# A nanobody against bacterial ribosomal protein uL23

The surface that this nanobody covered on uL23, a protein of the bacterial large ribosomal subunit, had a mixed character. Strands rich in positive charge lay beside a hydrophobic patch built largely from helices, and a loop near the C terminus offered exposed backbone.

Target sequence: MTRLLQIIKKPLVTERATHLKASLNQYVFRVTLGASKGDIKRAVEELFKVDVSKVHTMHVRGKFRRMGNSQGAHKPDWKKAIVSVKAGQEIKFGEDVS

Starting nanobody: QVQLQESGGGLVQAGGSLRLSCAASRSSYFYLYMNWYRQPPGMQRELVATIFYDGETDYADSVKGRFTISRDRARNTVYLQMNSLKPEDTGVYYCNADALNTRKPVLYSYWGQGTQVTVSS

Here is the predicted structure of the unmutated complex.
Amino acid sequence: MTRLLQIIKKPLVTERATHLKASLNQYVFRVTLGASKGDIKRAVEELFKVDVSKVHTMHVRGKFRRMGNSQGAHKPDWKKAIVSVKAGQEIKFGEDVS
Amino acid sequence: QVQLQESGGGLVQAGGSLRLSCAASRSSYFYLYMNWYRQPPGMQRELVATIFYDGETDYADSVKGRFTISRDRARNTVYLQMNSLKPEDTGVYYCNADALNTRKPVLYSYWGQGTQVTVSS
Repeated sequence: MTRLLQIIKKPLVTERATHLKASLNQYVFRVTLGASKGDIKRAVEELFKVDVSKVHTMHVRGKFRRMGNSQGAHKPDWKKAIVSVKAGQEIKFGEDVS
Repeated sequence: QVQLQESGGGLVQAGGSLRLSCAASRSSYFYLYMNWYRQPPGMQRELVATIFYDGETDYADSVKGRFTISRDRARNTVYLQMNSLKPEDTGVYYCNADALNTRKPVLYSYWGQGTQVTVSS
């Protein structure tokens, strides 16, 4: 459990909530830079009890274009993973509204 | 079920400091990450700081260098040290965490009730 939690850092809410989940049964995560596609697949399958059919990764550079001014000069690099889940399954998210 | 309880808010003069605390009620849950959000008067809630399971941290540009998020695992508590406070930092500060328990493969998002921070000029 602890090792798997070091691989999957967080779901990316904007992409999870709007497009990829609704259309393609895909989920987007920020993951640790050193994670392989196999590491990510195993972590998602074990944490969320789903079968992963595909993992696509992207290295996102922290060296950003200046967004019209000098906001945030040095953002660290990170890795984005797009995880496709077997048809008929889903990664379940909930919110405590109590 | 996790309960998040914020404390440490209040009234402080500009240039001053406050330390917010967020205590989580369940130590047996696995917290992927914990956040502080704030909601300024009349504005939308905005992310301020994040601490991930591995200890890495992220900050909004507006607070970088002034705010520090940290965690005490023994007390199951996350802190936000706020230094060099400005009137623009005024708002309700919310603790938020995404967590799994060992019995259900569902990632739940939990929110505290919020604590008011007011920075006077």

All structures and binding changes described here were computed, not measured. Residues are numbered sequentially along each chain, not by an antibody scheme.

In the starting model, the binder's CDR2 faced the basic strands, with Asp54, Glu56 and Asp58 forming salt bridges to target Lys9, Arg30 or both. CDR1 rested against the target's N-terminal region. In CDR3, Leu100 and Pro105 covered target Leu47 to Lys49, while Leu107 packed against target Pro11 and Phe93 and hydrogen-bonded, backbone to backbone, with Lys92 and Gly94. Each variant was compared with its parent, the best design up to that point.

## L32F/V106Q/Y108H

Carrying L32F/V106Q/Y108H, the binder was predicted to attach far less firmly. In the parent, Leu32 touched target Leu5, Val106 lay against target Lys92 and Phe93, and Tyr108 covered target Gly94. The variant could not be placed reliably, so crowding in CDR1 and added polarity in CDR3 were both possible causes.

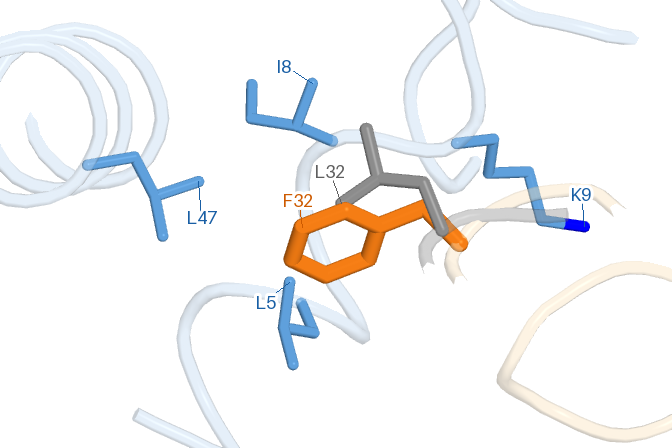
L32F laid onto the parent's pose, with the old side chain gray, the new one orange, and target Leu5, Ile8, Lys9 and Leu47 blue. Each close-up shows one of several predicted models, with close polar atoms joined by dashes; the text counts only contacts that most of the models share.

## S109N

As a result of S109N, predicted affinity increased. Binder Ser109 had only grazed target Glu95 and Asp96, and asparagine extended that light contact to Gly94. A longer amide side chain may suit this polar loop, although such faint contacts hardly explained the gain. This variant became the parent.

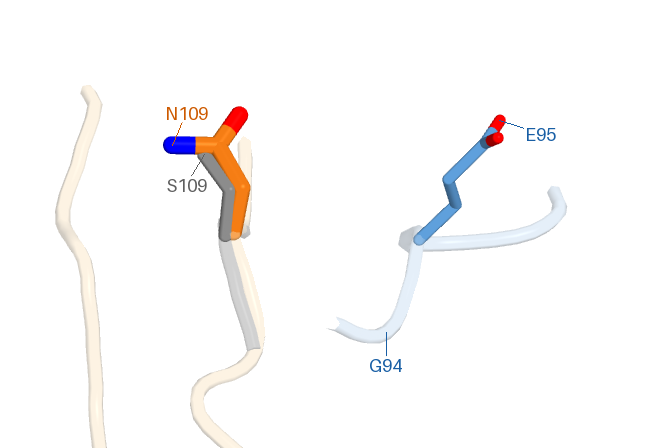
S109N beside target Gly94 and Glu95.

## F30I/D54W

The binder bearing F30I/D54W was expected to engage the target much less tightly than its parent. Binder Phe30 had covered target Met1 and Leu5, and Asp54 had paired with target Lys9. No dependable complex emerged, but replacing that carboxylate with a bulky, neutral indole ruled out its salt bridge, a plausible cost.

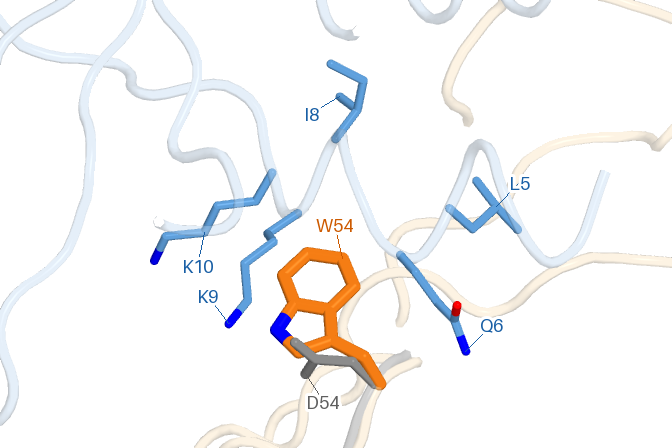
D54W superimposed on the parent's pose, near target Gln6, Lys9 and Lys10.

## Y53F/D98Y/L107V

The computed effect of Y53F/D98Y/L107V on affinity was strongly detrimental. Without a hydroxyl, binder Phe53 lost the hydrogen bond to target Thr2, and Tyr98 found no stable partner where aspartate had brushed target Pro11. Binder Val107 kept the backbone hydrogen bonds and the contact with target Phe93, but exchanged Pro11 for Phe48. Binder Leu32 also came off target Leu5, and the costs of these changes could not be separated.

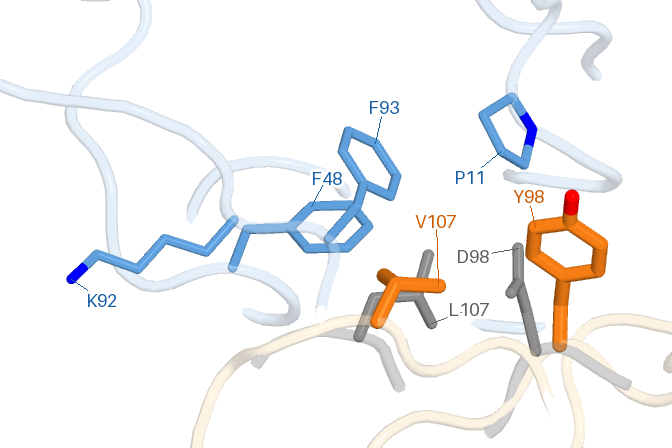
L107V and D98Y with target Pro11, Phe48, Lys92 and Phe93.

## E56W/Y108S/Y110H

With the parent as the baseline, E56W/Y108S/Y110H sharply lowered modelled affinity. Binder Glu56 had bridged target Lys9 and Arg30, while Tyr108 and Tyr110 lay on target Gly94 and Asp96, respectively. The variant's position was uncertain. Losing the charge, the tyrosine packing or both could have been responsible.

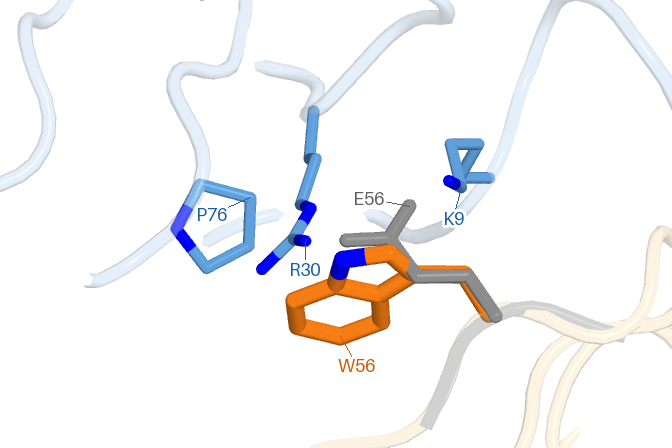
E56W overlaid on the parent's pose, with target Lys9, Arg30 and Pro76.

## F30V/Y53V/P105G

In the presence of F30V/Y53V/P105G, predicted binding was greatly enhanced. Binder Val30 barely reached target Leu5, where phenylalanine had packed against both Met1 and Leu5. Binder Val53 gave up the tyrosine's contacts with target Thr2 and Leu5 for Gln6 and Lys9, and Gly105 only skimmed target Phe48 and Lys49, on which proline had rested.

Elsewhere, binder Leu32 moved from target Leu5 to Ile8 and Lys9, binder Asp54 added packing against Lys9, and binder Asp58 lost its salt bridge to target Arg30. Smaller side chains may have let the loops settle around Lys9, though no single substitution could be credited. All three were carried forward.

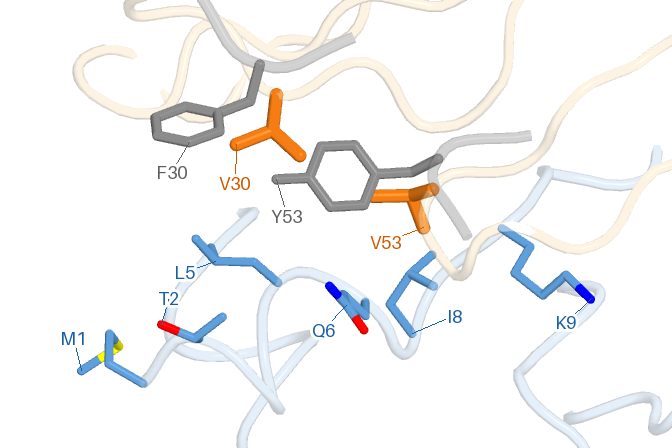
Y53V and F30V with target Met1, Thr2, Leu5, Gln6, Ile8 and Lys9.

## F52Y

Carrying F52Y, the binder was predicted to attach about as firmly as before. Binder Phe52 lay against target Lys9 and Arg30, and tyrosine kept both while adding Lys10. Either ring can pack along these long cationic side chains, so the hydroxyl apparently added little. The parent kept Phe52.

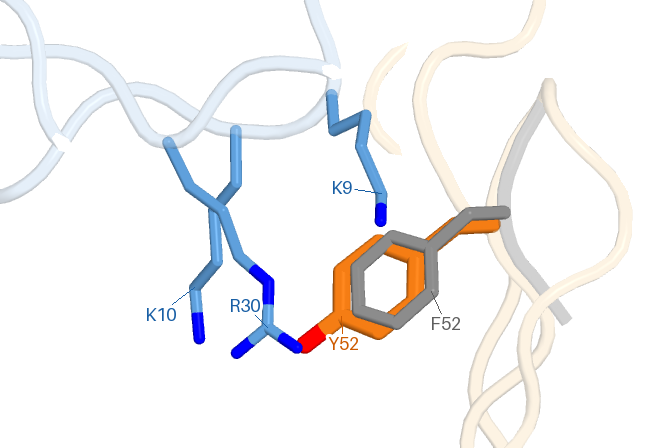
F52Y beside target Lys9, Lys10 and Arg30.

## D54N/L107V

As a result of D54N/L107V, computed affinity fell steeply. In the parent, Asp54 formed a salt bridge with target Lys9 and a hydrogen bond with Thr32, while Leu107 reached target Pro11 and Phe93. Asparagine removed the charge and valine shortened the hydrophobic side chain. Either might have mattered, and there was no trustworthy pose to inspect.

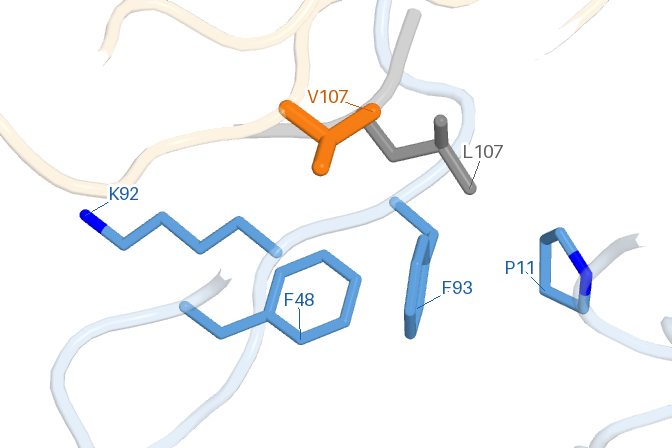
L107V with target Pro11, Phe48, Lys92 and Phe93.

## L32G

The binder bearing L32G engaged the target far less tightly in the prediction. Leucine had packed against target Ile8 and Lys9, whereas glycine merely brushed Leu5. Binder Val53 and Asp54 lost their packing on Lys9, the hydrogen bond to target Thr32 disappeared, and new contacts formed with target Met1 and Leu5. Leu32 thus seemed to help hold CDR2 in place as well as burying surface itself.

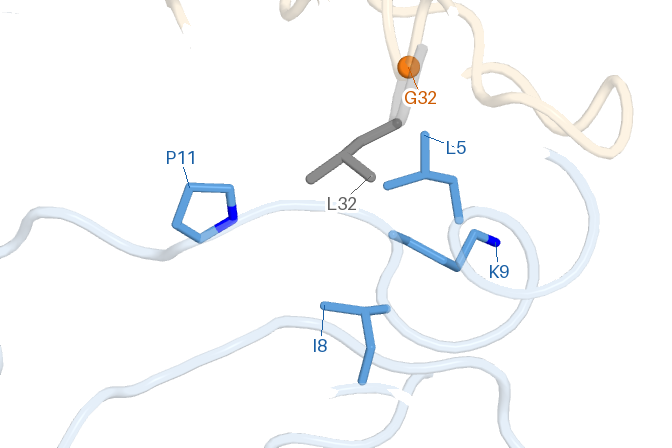
L32G near target Leu5, Ile8, Lys9 and Pro11.

## D54T

The expected effect of D54T on affinity was severely detrimental. Binder Thr54 touched target Gln6 but had neither the salt bridge to Lys9 nor the hydrogen bond to Thr32. Binder Leu32 also left target Ile8 and Lys9, and a restored salt bridge between binder Asp58 and target Arg30 did not compensate. Made alone, this substitution argued for a carboxylate at position 54, consistent with the variants containing tryptophan or asparagine there.

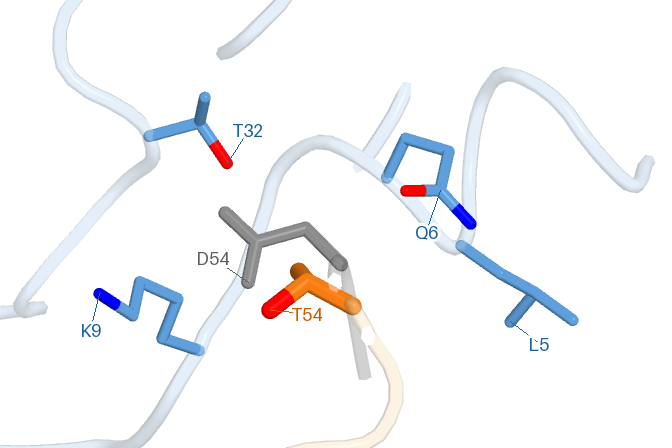
D54T with target Leu5, Gln6, Lys9 and Thr32.

## L32K/D98F/L107R

Relative to the parent, L32K/D98F/L107R greatly lowered predicted affinity. No reliable arrangement was found. Judging from the parent, binder Lys32 would have brought a like charge near target Lys9, and Arg107 would have put a charge against the nonpolar target Pro11 and Phe93. The effect of replacing binder Asp98, which scarcely touched Pro11, was unresolved.

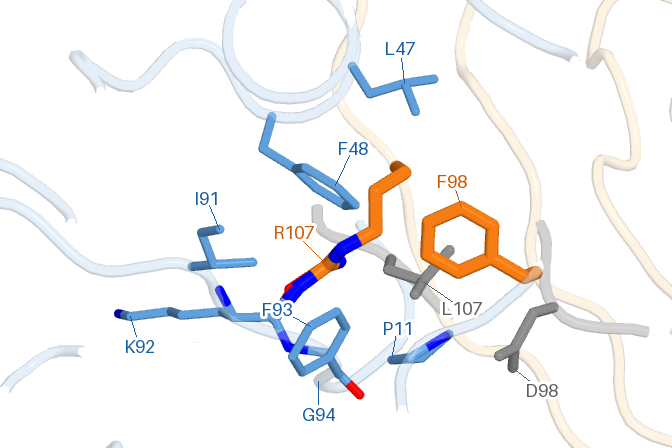
L107R and D98F with target residues including Pro11, Phe48 and Phe93.

## F52L/G105Q

With F52L/G105Q present, modelled binding appeared much diminished. The binder lost the ring that had lain on target Lys9 and Arg30, and gained a long side chain where Gly105 had passed close to target Leu47 to Lys49 and Lys92. Poorer packing and crowding were both conceivable, but the complex was too uncertain to tell.

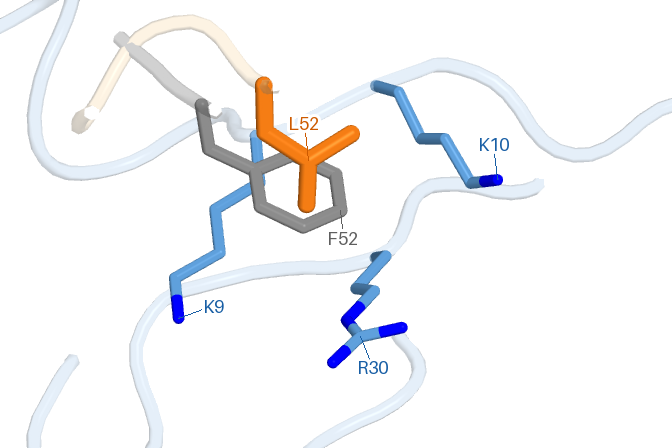
F52L near target Lys9, Lys10 and Arg30.

## F52E/E56D/D58Y

Carrying F52E/E56D/D58Y, the binder was expected to attach far more weakly. In the parent, Phe52 and Glu56 both engaged target Lys9 and Arg30, while Asp58 had no lasting contact. The variant adopted no convincing pose. Acidic groups near this basic patch were apparently not enough, and the ring or the reach of glutamate may have been needed too.

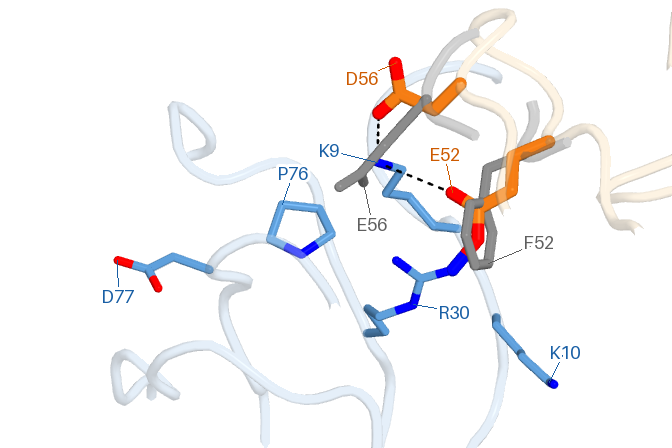
F52E and E56D with target Lys9, Lys10, Arg30, Pro76 and Asp77.

## Y59L/Y108F

After Y59L/Y108F, predicted affinity held roughly steady. Binder position 59 made no persistent contact as either residue. Binder Phe108 stayed on target Gly94 and also reached Asp96, suggesting that the tyrosine hydroxyl was dispensable. Neither substitution was kept.

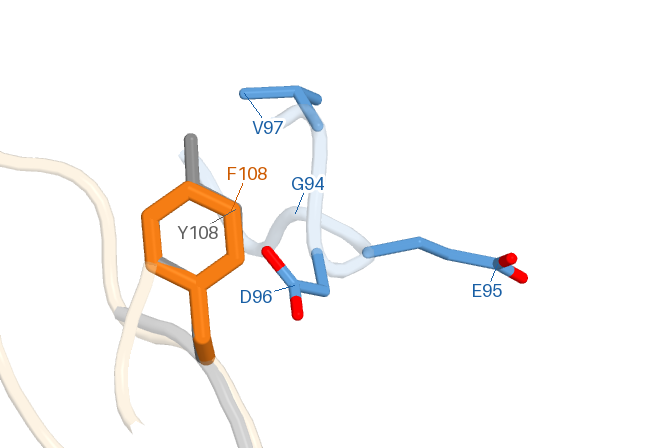
Y108F beside target Gly94, Glu95, Asp96 and Val97.

## L32F/R103D/G105S

The binder bearing L32F/R103D/G105S was predicted to engage less tightly than the parent. Binder Phe32 kept target Ile8 but traded Lys9 for Leu47 and Phe48. Binder Asp103 lost the arginine's glancing contact with target Lys49, Ser105 packed against target Phe48 and Lys49, and Val30 reached target Leu47. The added packing brought no net benefit, perhaps because position 32 had left Lys9.

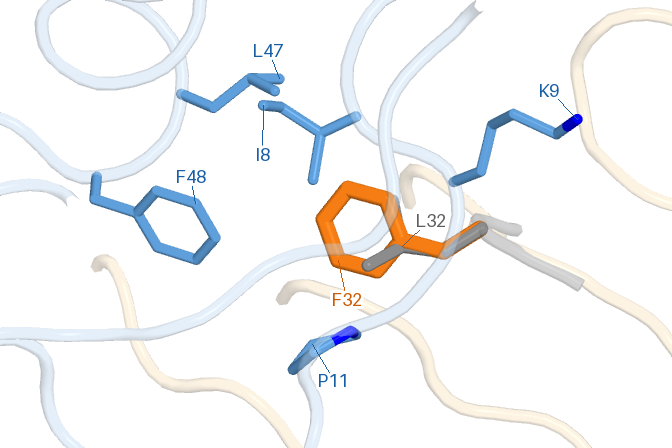
L32F among target Ile8, Lys9, Pro11, Leu47 and Phe48.

## V53P/Y108L

The computed effect of V53P/Y108L on affinity was highly unfavorable. Local contacts did not explain it, since binder Pro53 still met target Gln6 and Lys9, and Leu108 kept target Gly94 and added Asp96. However, binder Leu32 lost target Ile8 and Lys9, and Val106 lost target Phe93. Proline's restricted backbone or the missing ring at 108 may have shifted the loops.

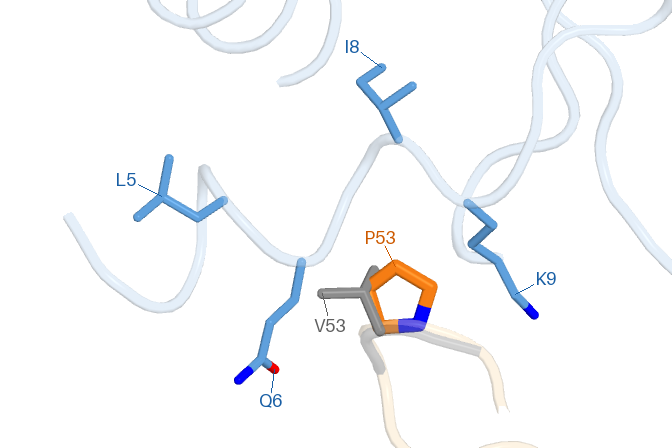
V53P with target Leu5, Gln6, Ile8 and Lys9.

## T57L/L100V

With the parent as the baseline, T57L/L100V raised predicted affinity. Binder position 57 had no stable target contact before or after, and Val100 retained the leucine's contacts with target Leu47 and Phe48. Binder Val30 and Thr102 now also packed against Leu47. The shorter valine may have let them close in, although an indirect contribution from Leu57 could not be excluded. Both substitutions were kept.

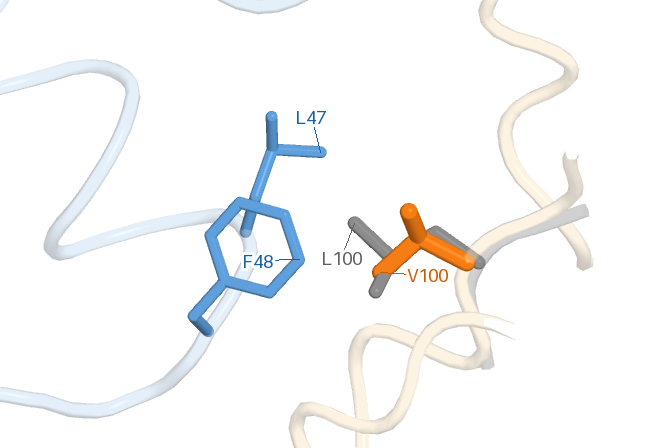
L100V against target Leu47 and Phe48.

## The final design: F30V/Y53V/T57L/L100V/P105G/S109N

That last variant was the best overall, with a confidently modelled interface and far stronger predicted binding than the starting nanobody. Its model also showed a salt bridge from the binder's framework Asp61 to target Arg65.

Final sequence: QVQLQESGGGLVQAGGSLRLSCAASRSSYVYLYMNWYRQPPGMQRELVATIFVDGELDYADSVKGRFTISRDRARNTVYLQMNSLKPEDTGVYYCNADAVNTRKGVLYNYWGQGTQVTVSS

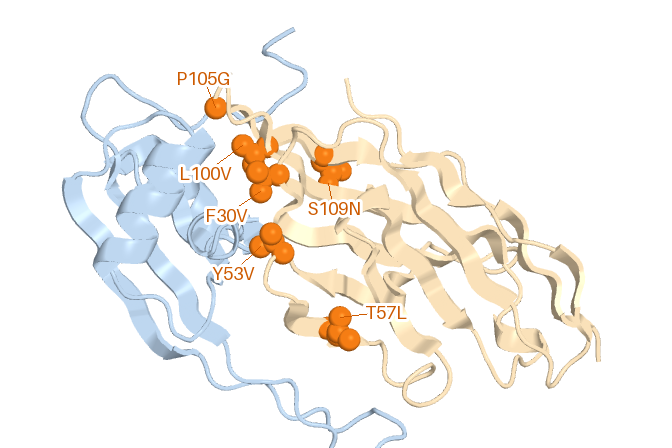
The final complex, with the target pale blue, the binder pale orange, and side chains that differ from the start as orange spheres.

## What uL23 wanted from a binder

The predictions favored a binder gathered around target Lys9. On the binder, that meant Asp54 for the salt bridge and the hydrogen bond to target Thr32, Glu56 spanning target Lys9 and Arg30, phenylalanine or tyrosine at 52, and leucine at 32 against target Ile8 and Lys9. Single substitutions supported Leu32 and Asp54 most directly.

In CDR3, the favored designs kept Leu107 on target Pro11 and Phe93, its backbone paired with target Lys92 and Gly94, and an aromatic ring at 108. Asparagine was preferred to serine at 109. Compact residues, namely valine at 30, 53 and 100 and glycine at 105, were also favored, though only tested in combinations.

The predictions argued against removing the side chain at binder position 32 or the charge at 54. With less certainty, because other substitutions came along, they disfavored tryptophan in place of the CDR2 acids, nonaromatic residues at 52 or 108, proline at 53, phenylalanine at 32, valine at 107, and positive charge at 32 or 107.